A cysteine, set between a glutamate and a glycine where a helix gives way to a loop, marked the site on this Clp protease from Herbidospora. The binder was a 114-residue nanobody. All structures and binding outcomes described here came from computation, not measurement.

Target sequence: MFERFTDRTRQVVVLANQEARELQHPYIGVEHIVLGLINEGQGLAGQAVAECGARLDEMRAVVVRLTGPSDPDAPTPGHIPFTPRAKKVLEMSHLEALRRYDKHIGTEHLLLSALNEGENVGVHALRECGVEPEVLKQALIGRMDDQAAKDRSVMDRLTAPGDDAIRTTLRRHTADRQLLRQVLDSLESLHRRLDAMGVPPDPEK

Starting nanobody: QVQLQESGGGLVQAGGSLRLSCAASGSVDDILPMGWYRQAPGKQREFVAISTERVNVYAGSVKGRFTISRDNAKNTVYLQMNSLEPEDTAVYYCNVKTSDGNYWGQGTQVTVSA

Modelled complex:
């Protein structure tokens, strides 16, 4: 499930687990993933939520109100499962990356999938904090587009003419610029043919 | 710690125009989104238009008729409302978010007569 996640996106999942444990929830819901995105703070998702004025302490308080009191007598498992809706959002993040021809799944794809799913507690909490999901989506898309333009500029300086399939794929990456530059340096000819052959991640298999 | 001064509401005939403005003062160095919500009688408050530092976003019902703009030097947000319809009749509230809070204006009445 997490093989294509960036290190930052994996950190978001770790933080989501910690948020669920702090709330004594025996599950990781989309609300915990959204809290993890805000807590991580530095990826494109974190930047977009900050741009829209989402505050972590306010969001936590709203999540507590929306989920109700925890059962203090419920056992705390050693491993906390994702809810079915959280699993769906995680799977949808693969599709969001595929639609943009991004090789890796960044925080931006995870947030975009939560917003597009739309009927989860994380989105309801954002609304109650005064963050409109459509505003957050447009802010996120704007940052993704800006990052893709930066990646294209770097790619144009580093790659030969005729590498359009790789150039297009890398233009759509929203990953850390250091990682992208490493990918560009190592992939100038070798990986573009594999990506151009259309071996997509299969979100259902 | 943010004070909001709204102006520009009133009565207008259908097809007319109004311009709302909302100036923020006080602890305004870290203003993030600014925008407008409205509440018609018997309805829940709904977003109308919100401007962040990077994007302007509109509710579907006003897109193409309303234009939000910001003057960041004055910490002021404007809503130009054209082609007004009776369904636009509501109290319009300015909303400003900063790092320390979420602030609302007292509201200004907009009434669109048929």
């Amino acid at each position: 499930m997490f093989e294509r996640f960036t290190d930052r996106t994996r950190q978001v999942v770790v933080l989501a687990n910690q948020e669920a444990r702090e709330l004594q929830h025996p599950y990781i819901g989309v609300e915990h993933i959204v809290l993890g995105l805000i807590n991580e703070g530095q990826g494109l998702a974190g930047q977009a939520v900050a741009e829209c004025g989402a505050r972590l302490d306010e969001m936590r308080a709203v999540v507590v109100r929306l989920t109700g009191p925890s059962d203090p007598d419920a056992p705390t498992p050693g491993h906390i499962p994702f809810t079915p809706r959280a699993k769906k959002v995680l799977e949808m993040s693969h599709l969001e990356a595929l639609r943009r021809y991004d090789k890796h799944i960044g925080t931006e794809h995870l947030l975009l999938s939560a917003l597009n799913e739309g009927e989860n507690v994380g989105v309801h909490a954002l609304r109650e904090c005064g963050v409109e999901p459509e505003v957050l989506k447009q802010a996120l898309i704007g940052r993704m587009d800006d990052q893709a333009a930066k990646d294209r500029s770097v790619m144009d300086r580093l790659t030969a003419p005729g590498d359009d399939a790789i150039r297009t794929t890398l233009r759509r990456h929203t990953a850390d610029r250091q990682l992208l530059r490493q990918v560009l340096d190592s992939l100038e000819s070798l990986h573009r043919r594999l990506d151009a052959m259309g071996v997509p991640p299969d979100p259902e298999k | 710690q943010v004070q909001l001064q709204e102006s520009g509401g009133g009565l207008v005939q259908a097809g007319g125009s109004l311009r709302l403005s909302c100036a923020a003062s006080g602890s305004v160095d870290d203003i993030l989104p600014m925008g407008w919500y409205r509440q018609a009688p018997g309805k829940q408050r709904e977003f109308v238009a919100i401007s962040t530092e990077r994007v302007n976003v509109y509710a579907g019902s006003v897109k193409g008729r309303f234009t939000i703009s910001r003057d960041n030097a004055k910490n002021t947000v404007y809503l130009q409302m054209n082609s007004l319809e009776p369904e636009d009749t509501a109290v319009y509230y300015c909303n400003v978010k900063t790092s320390d809070g979420n602030y609302w204006g007292q509201g200004t009445q907009v009434t669109v007569s048929a």

Numbering runs sequentially along each chain, not by an antibody scheme. In the starting model, the binder's CDR1 met target C52, its CDR2 reached from E51 across to E134, V135, Q138, A139, R143 and D146, and its CDR3 lay by G53, R55 and G130. Framework residues Y37 and F47 covered target E132. Every edit was to the binder and was made on the current lead, initially the starting design.

## S99T + D100W

Binder S99 and D100, in CDR3, only grazed target R55. For this variant, the predicted strength of binding persisted, and the lead was unchanged. T99 made a backbone hydrogen bond to R55, while W100 remained marginal. The large indole apparently found no surface to cover.

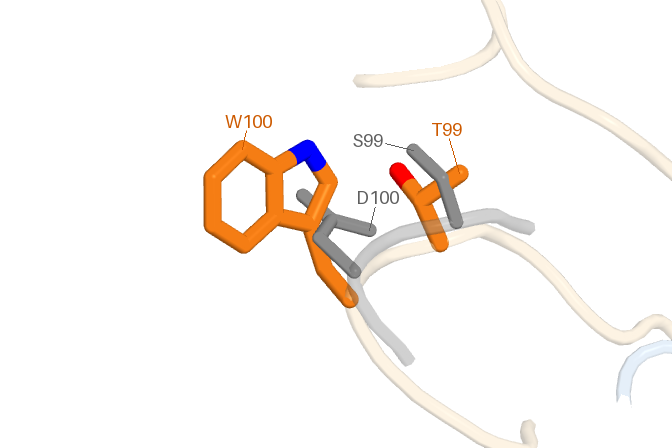
S99T + D100W, with no target residue near enough to draw; close-ups show old side chains in gray, new ones in orange and target residues in blue. Throughout, dashed lines are the polar contacts of just the one model drawn; the text goes by what most predictions agree on, which may be fewer bonds.

## P33D + S99Y

Binder P33, in CDR1, rested on target C52, and S99 brushed R55. The variant was predicted to perform far worse than the current lead and was dropped. No reliable binding arrangement emerged. An aspartate may have been ill suited to a largely nonpolar contact beside target E51, though the bulky tyrosine could also have been responsible.

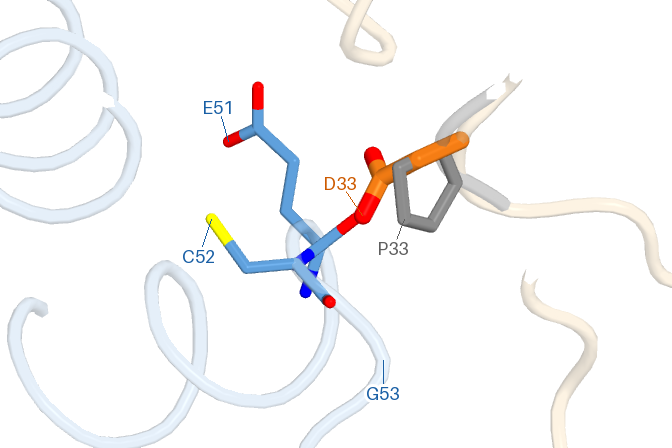
P33D, laid onto the earlier design's pose, with target E51, C52 and G53.

## T52K + E53K

In CDR2, binder T52 hydrogen-bonded to and lay against target E51. Binder E53 sat near that same acid and formed a salt bridge with target R143. Relative to the current lead, this variant was predicted to bind far worse, and the model could not place it with confidence. Lysines might seem to suit E51, but the edits removed a short hydrogen-bonding side chain and put positive charge near R143, either of which could have hurt.

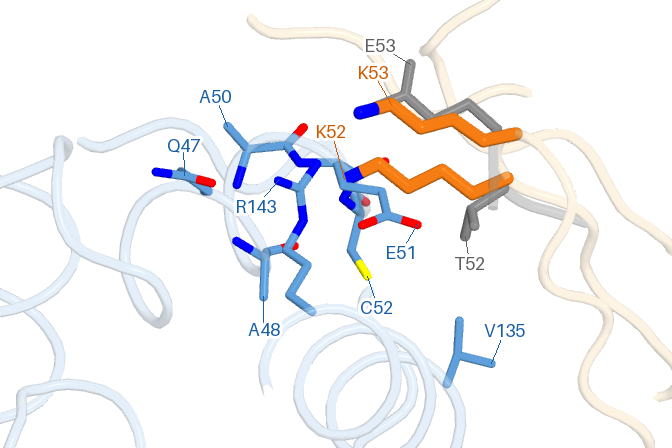
T52K + E53K, laid onto the earlier design's pose, with target Q47, A48, A50, E51, C52, V135 and R143.

## V55A + G101H

Binder V55, in CDR2, sat against target A139, and G101, in CDR3, had only a faint contact with R55. Predicted affinity after these edits stood far below that of the current lead, with no dependable model of the complex. Alanine may have been too short to reach A139, or histidine may have strained a loop that relied on glycine's flexibility.

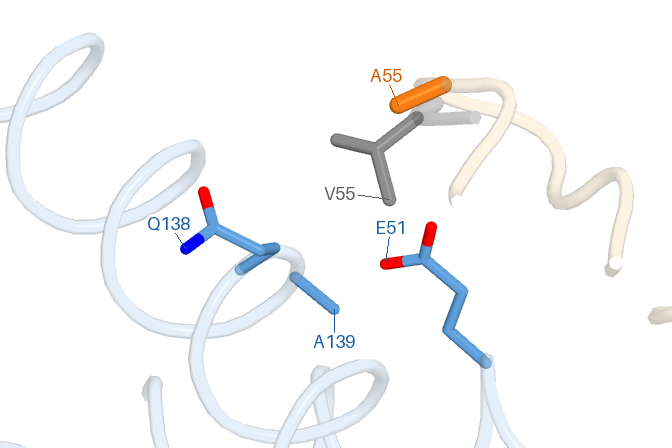
V55A with target E51, Q138 and A139.

## V57I + S99A

Binder V57, in CDR2, nestled against target E134, V135 and Q138, while S99 lay at the edge of R55. One would expect this variant to bind far more weakly than the current lead. Its position on the target was uncertain. Both edits were chemically mild. Isoleucine's extra carbon may have crowded a close fit against the helix, but the lost serine hydroxyl could not be ruled out.

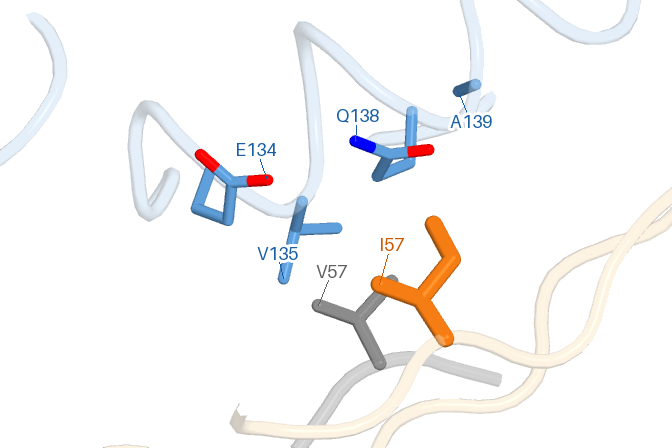
V57I with target E134, V135, Q138 and A139.

## L32Q + R54K

Binder L32, in CDR1, lightly touched target A50, E51 and G53. R54, in CDR2, lay against target E51 and R143, despite sharing the latter's charge, and formed a salt bridge with D146. The predicted effect on binding, judged against the current lead, was a large reduction. Q32 only skimmed E51. K54 kept the packing and the salt bridge and added a backbone hydrogen bond to E51, so the contacts did not explain a loss this large.

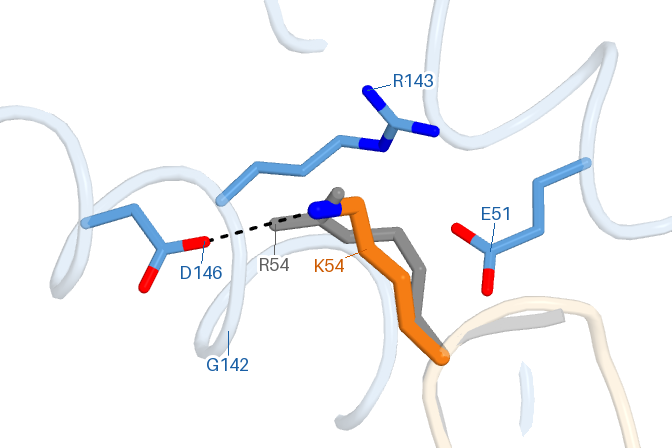
R54K with target E51, G142, R143 and D146.

## V55G + V57T

These two binder valines covered one target helix, V55 at A139 and V57 at E134, V135 and Q138. For this variant, the predicted strength of binding shrank sharply, and no trustworthy placement was found. Glycine removed one side chain, and threonine swapped a methyl of the other for a hydroxyl. Together they probably stripped too much nonpolar surface from this patch.

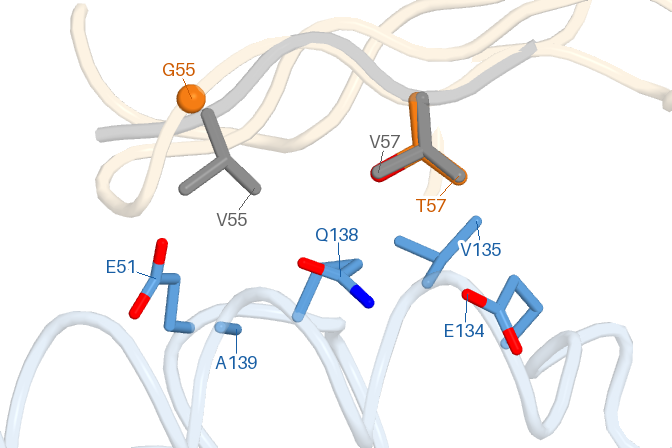
V55G + V57T, laid onto the earlier design's pose, with target E51, E134, V135, Q138 and A139.

## I50Y + K97Y

Binder I50, in CDR2, pressed on target E132 and V135, and K97, in CDR3, ran along target G53 and G130. The variant was predicted to perform far worse than the current lead. The model settled on no clear complex. The rigid rings may not have fitted where aliphatic chains had lain, and K97Y also removed a positive charge from an acidic neighborhood.

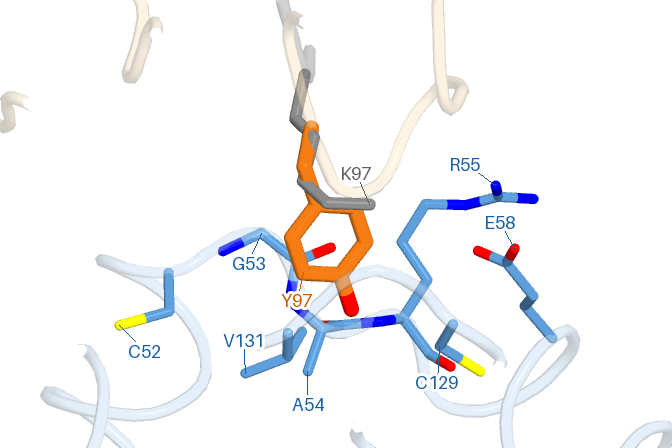
K97Y, laid onto the earlier design's pose, with target C52, G53, A54, R55, E58, C129 and V131.

## P33L + K97N

Binder P33 sat on target C52, and K97 stretched past G53 and G130. Relative to the current lead, this variant was predicted to bind far worse, leaving no contacts that could be trusted. Leucine may have needed more room than proline had occupied, while asparagine lacked lysine's reach and charge. Their effects could not be separated.

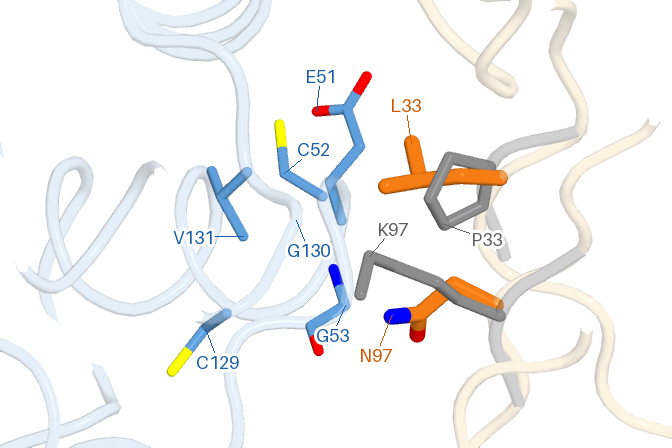
P33L + K97N, laid onto the earlier design's pose, with target E51, C52, G53, C129, G130 and V131.

## L32M + G101A

Both binder positions were peripheral, L32 brushing target A50, E51 and G53, and G101 brushing R55. Predicted affinity stood below that of the current lead, so neither edit was kept. M32 held no consistent contact, and A101 stayed marginal. Binder R54 gained a backbone hydrogen bond to target E51, but binder Y37 lost its packing on E132, and V57 on E134. This suggested a small shift of the whole nanobody.

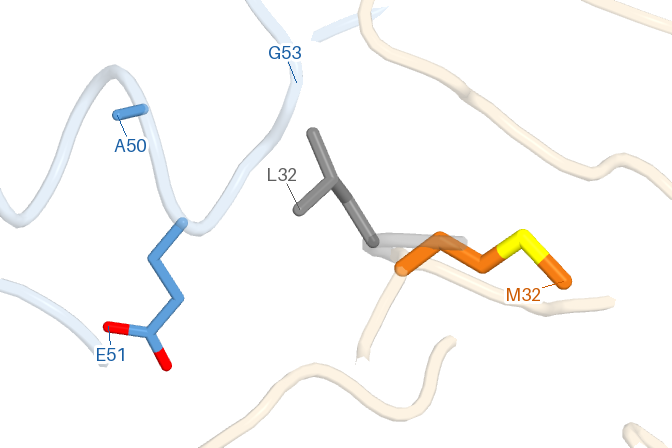
L32M with target A50, E51 and G53.

## K97R + S99N

Binder K97 lay along target G53 and G130, and S99 just reached R55. One would expect this variant to bind about as tightly as the current lead, which stayed in place. R97 kept the packing on G53, hydrogen-bonded to the backbone of G53 and C129, and formed a salt bridge with target E58. N99 made a backbone hydrogen bond to R55. A long, positive side chain seemed to suit position 97, but binder Y37 lost its hydrogen bond to target E132, perhaps offsetting the gains.

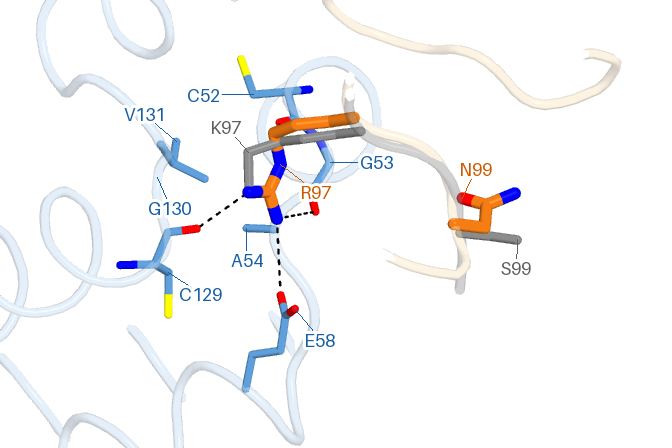
K97R + S99N with target C52, G53, A54, E58, C129, G130 and V131.

## P33I + R54L

Binder P33 contacted target C52, while R54 spanned E51, R143 and D146. The predicted effect on binding, judged against the current lead, was a steep reduction, and the complex could not be modelled reliably. Leucine could not pair with D146 and brought a greasy side chain into a charged cluster. Isoleucine, like leucine before it, may also have been too large at position 33.

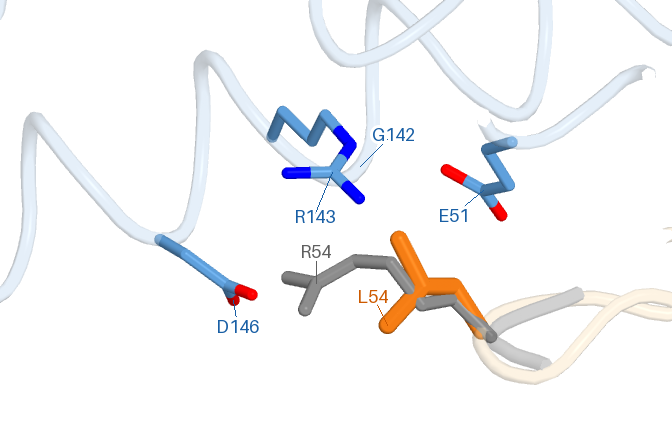
R54L, laid onto the earlier design's pose, with target E51, G142, R143 and D146.

## L32K + R54Y

Binder L32 skirted target A50, E51 and G53, and R54 lay on E51 and R143 while pairing with D146. For this variant, the predicted strength of binding fell greatly, with no convincing arrangement on the target. Tyrosine forfeited the salt bridge. Since the lysine variant had kept it and also fared badly, arginine's shape may have mattered too, although every edit at 54 came with a CDR1 edit.

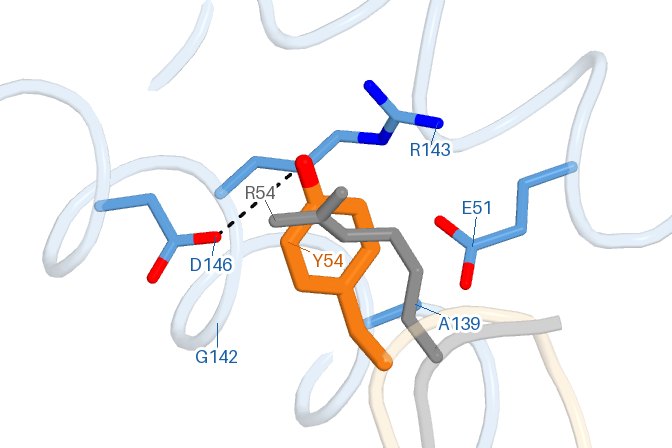
R54Y with target E51, A139, G142, R143 and D146.

## D29S + D100T

Binder D29, in CDR1, had no lasting contact with the target, and D100 grazed R55. The variant was predicted to perform better than the current lead and replaced it. S29 still made no contact and T100 stayed marginal, so direct contacts did not account for the gain. Shedding two negative charges may have eased the approach to a glutamate-rich site, though the earlier variant that removed only the charge at 100 had shown no benefit.

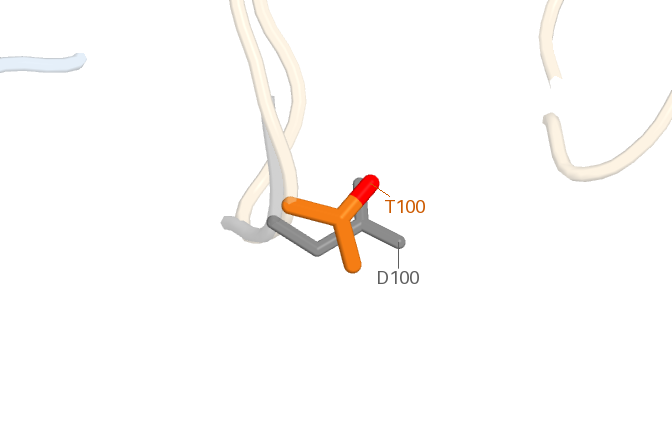
D100T, with no target residue near enough to draw.

## D30G + P33T

Binder D30, in CDR1, made no regular contact, and P33 rested on target C52. Relative to the current lead, this variant was predicted to bind better, and both edits were carried forward. G30 stayed clear of the target, and T33 took over the packing on C52. Threonine is compact and uncharged, unlike the aspartate or the larger leucine and isoleucine tried there. The gain could also have come from losing another acid or from a more flexible CDR1.

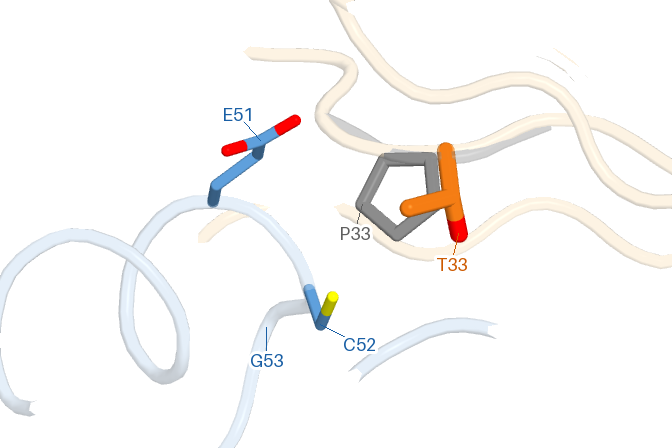
P33T with target E51, C52 and G53.

## L32F + N56M

Binder L32 had only glancing contact with target A50, E51 and G53, and N56, in CDR2, had none that lasted. Predicted affinity stood above that of the current lead, and the variant became the new lead. F32 packed on target C52 and G53, while M56 remained out of contact. Binder R54 gained a salt bridge with target E51, and K97 one with E58. Binder I50 regained packing on E132 as Y37 lost it. The flat ring plausibly covered the exposed helix end better than the flexible glutamine, methionine or lysine tried earlier, though its share was not isolated from N56M.

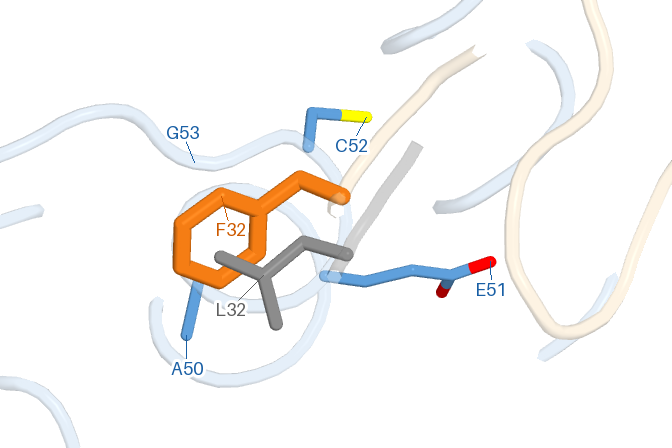
L32F with target A50, E51, C52 and G53.

## Overall result and lessons for this site

The best design carried D29S + D30G + L32F + P33T + N56M + D100T. It was predicted to bind far better than the start, with a confidently modelled interface.

Final nanobody: QVQLQESGGGLVQAGGSLRLSCAASGSVSGIFTMGWYRQAPGKQREFVAISTERVMVYAGSVKGRFTISRDNAKNTVYLQMNSLEPEDTAVYYCNVKTSTGNYWGQGTQVTVSA

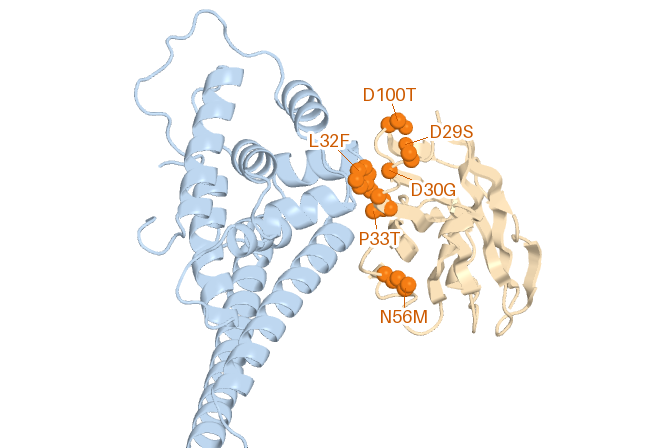
The whole final complex, with the target pale blue, the binder pale orange and side chains that differ from the start as orange spheres.

All edits came in pairs, so preferences at single positions remained inferences. Over target C52 and G53, the predictions favored an aromatic ring at binder position 32 beside a compact, uncharged residue at 33. Around target E132 to A139, they favored retaining the binder's aliphatic I50, V55 and V57, together with framework F47 and the hydrogen bond from Y37 to E132.

The polar contacts came from binder T52, hydrogen-bonded to target E51, from R54, bridging E51 and D146, and from a long, positive side chain at 97, reaching target E58 and the backbone of C129. Away from these contacts, the predictions favored neutral residues over the binder's aspartates at 29, 30 and 100.

Predicted binding suffered in variants that put bulk or acid at binder position 33, resized the CDR2 valines, replaced R54 or G101, set lysines at 52 and 53, or put tyrosines at 50 and 97. Extra hydrogen bonds at the CDR3 edge near target R55 came with no predicted gain.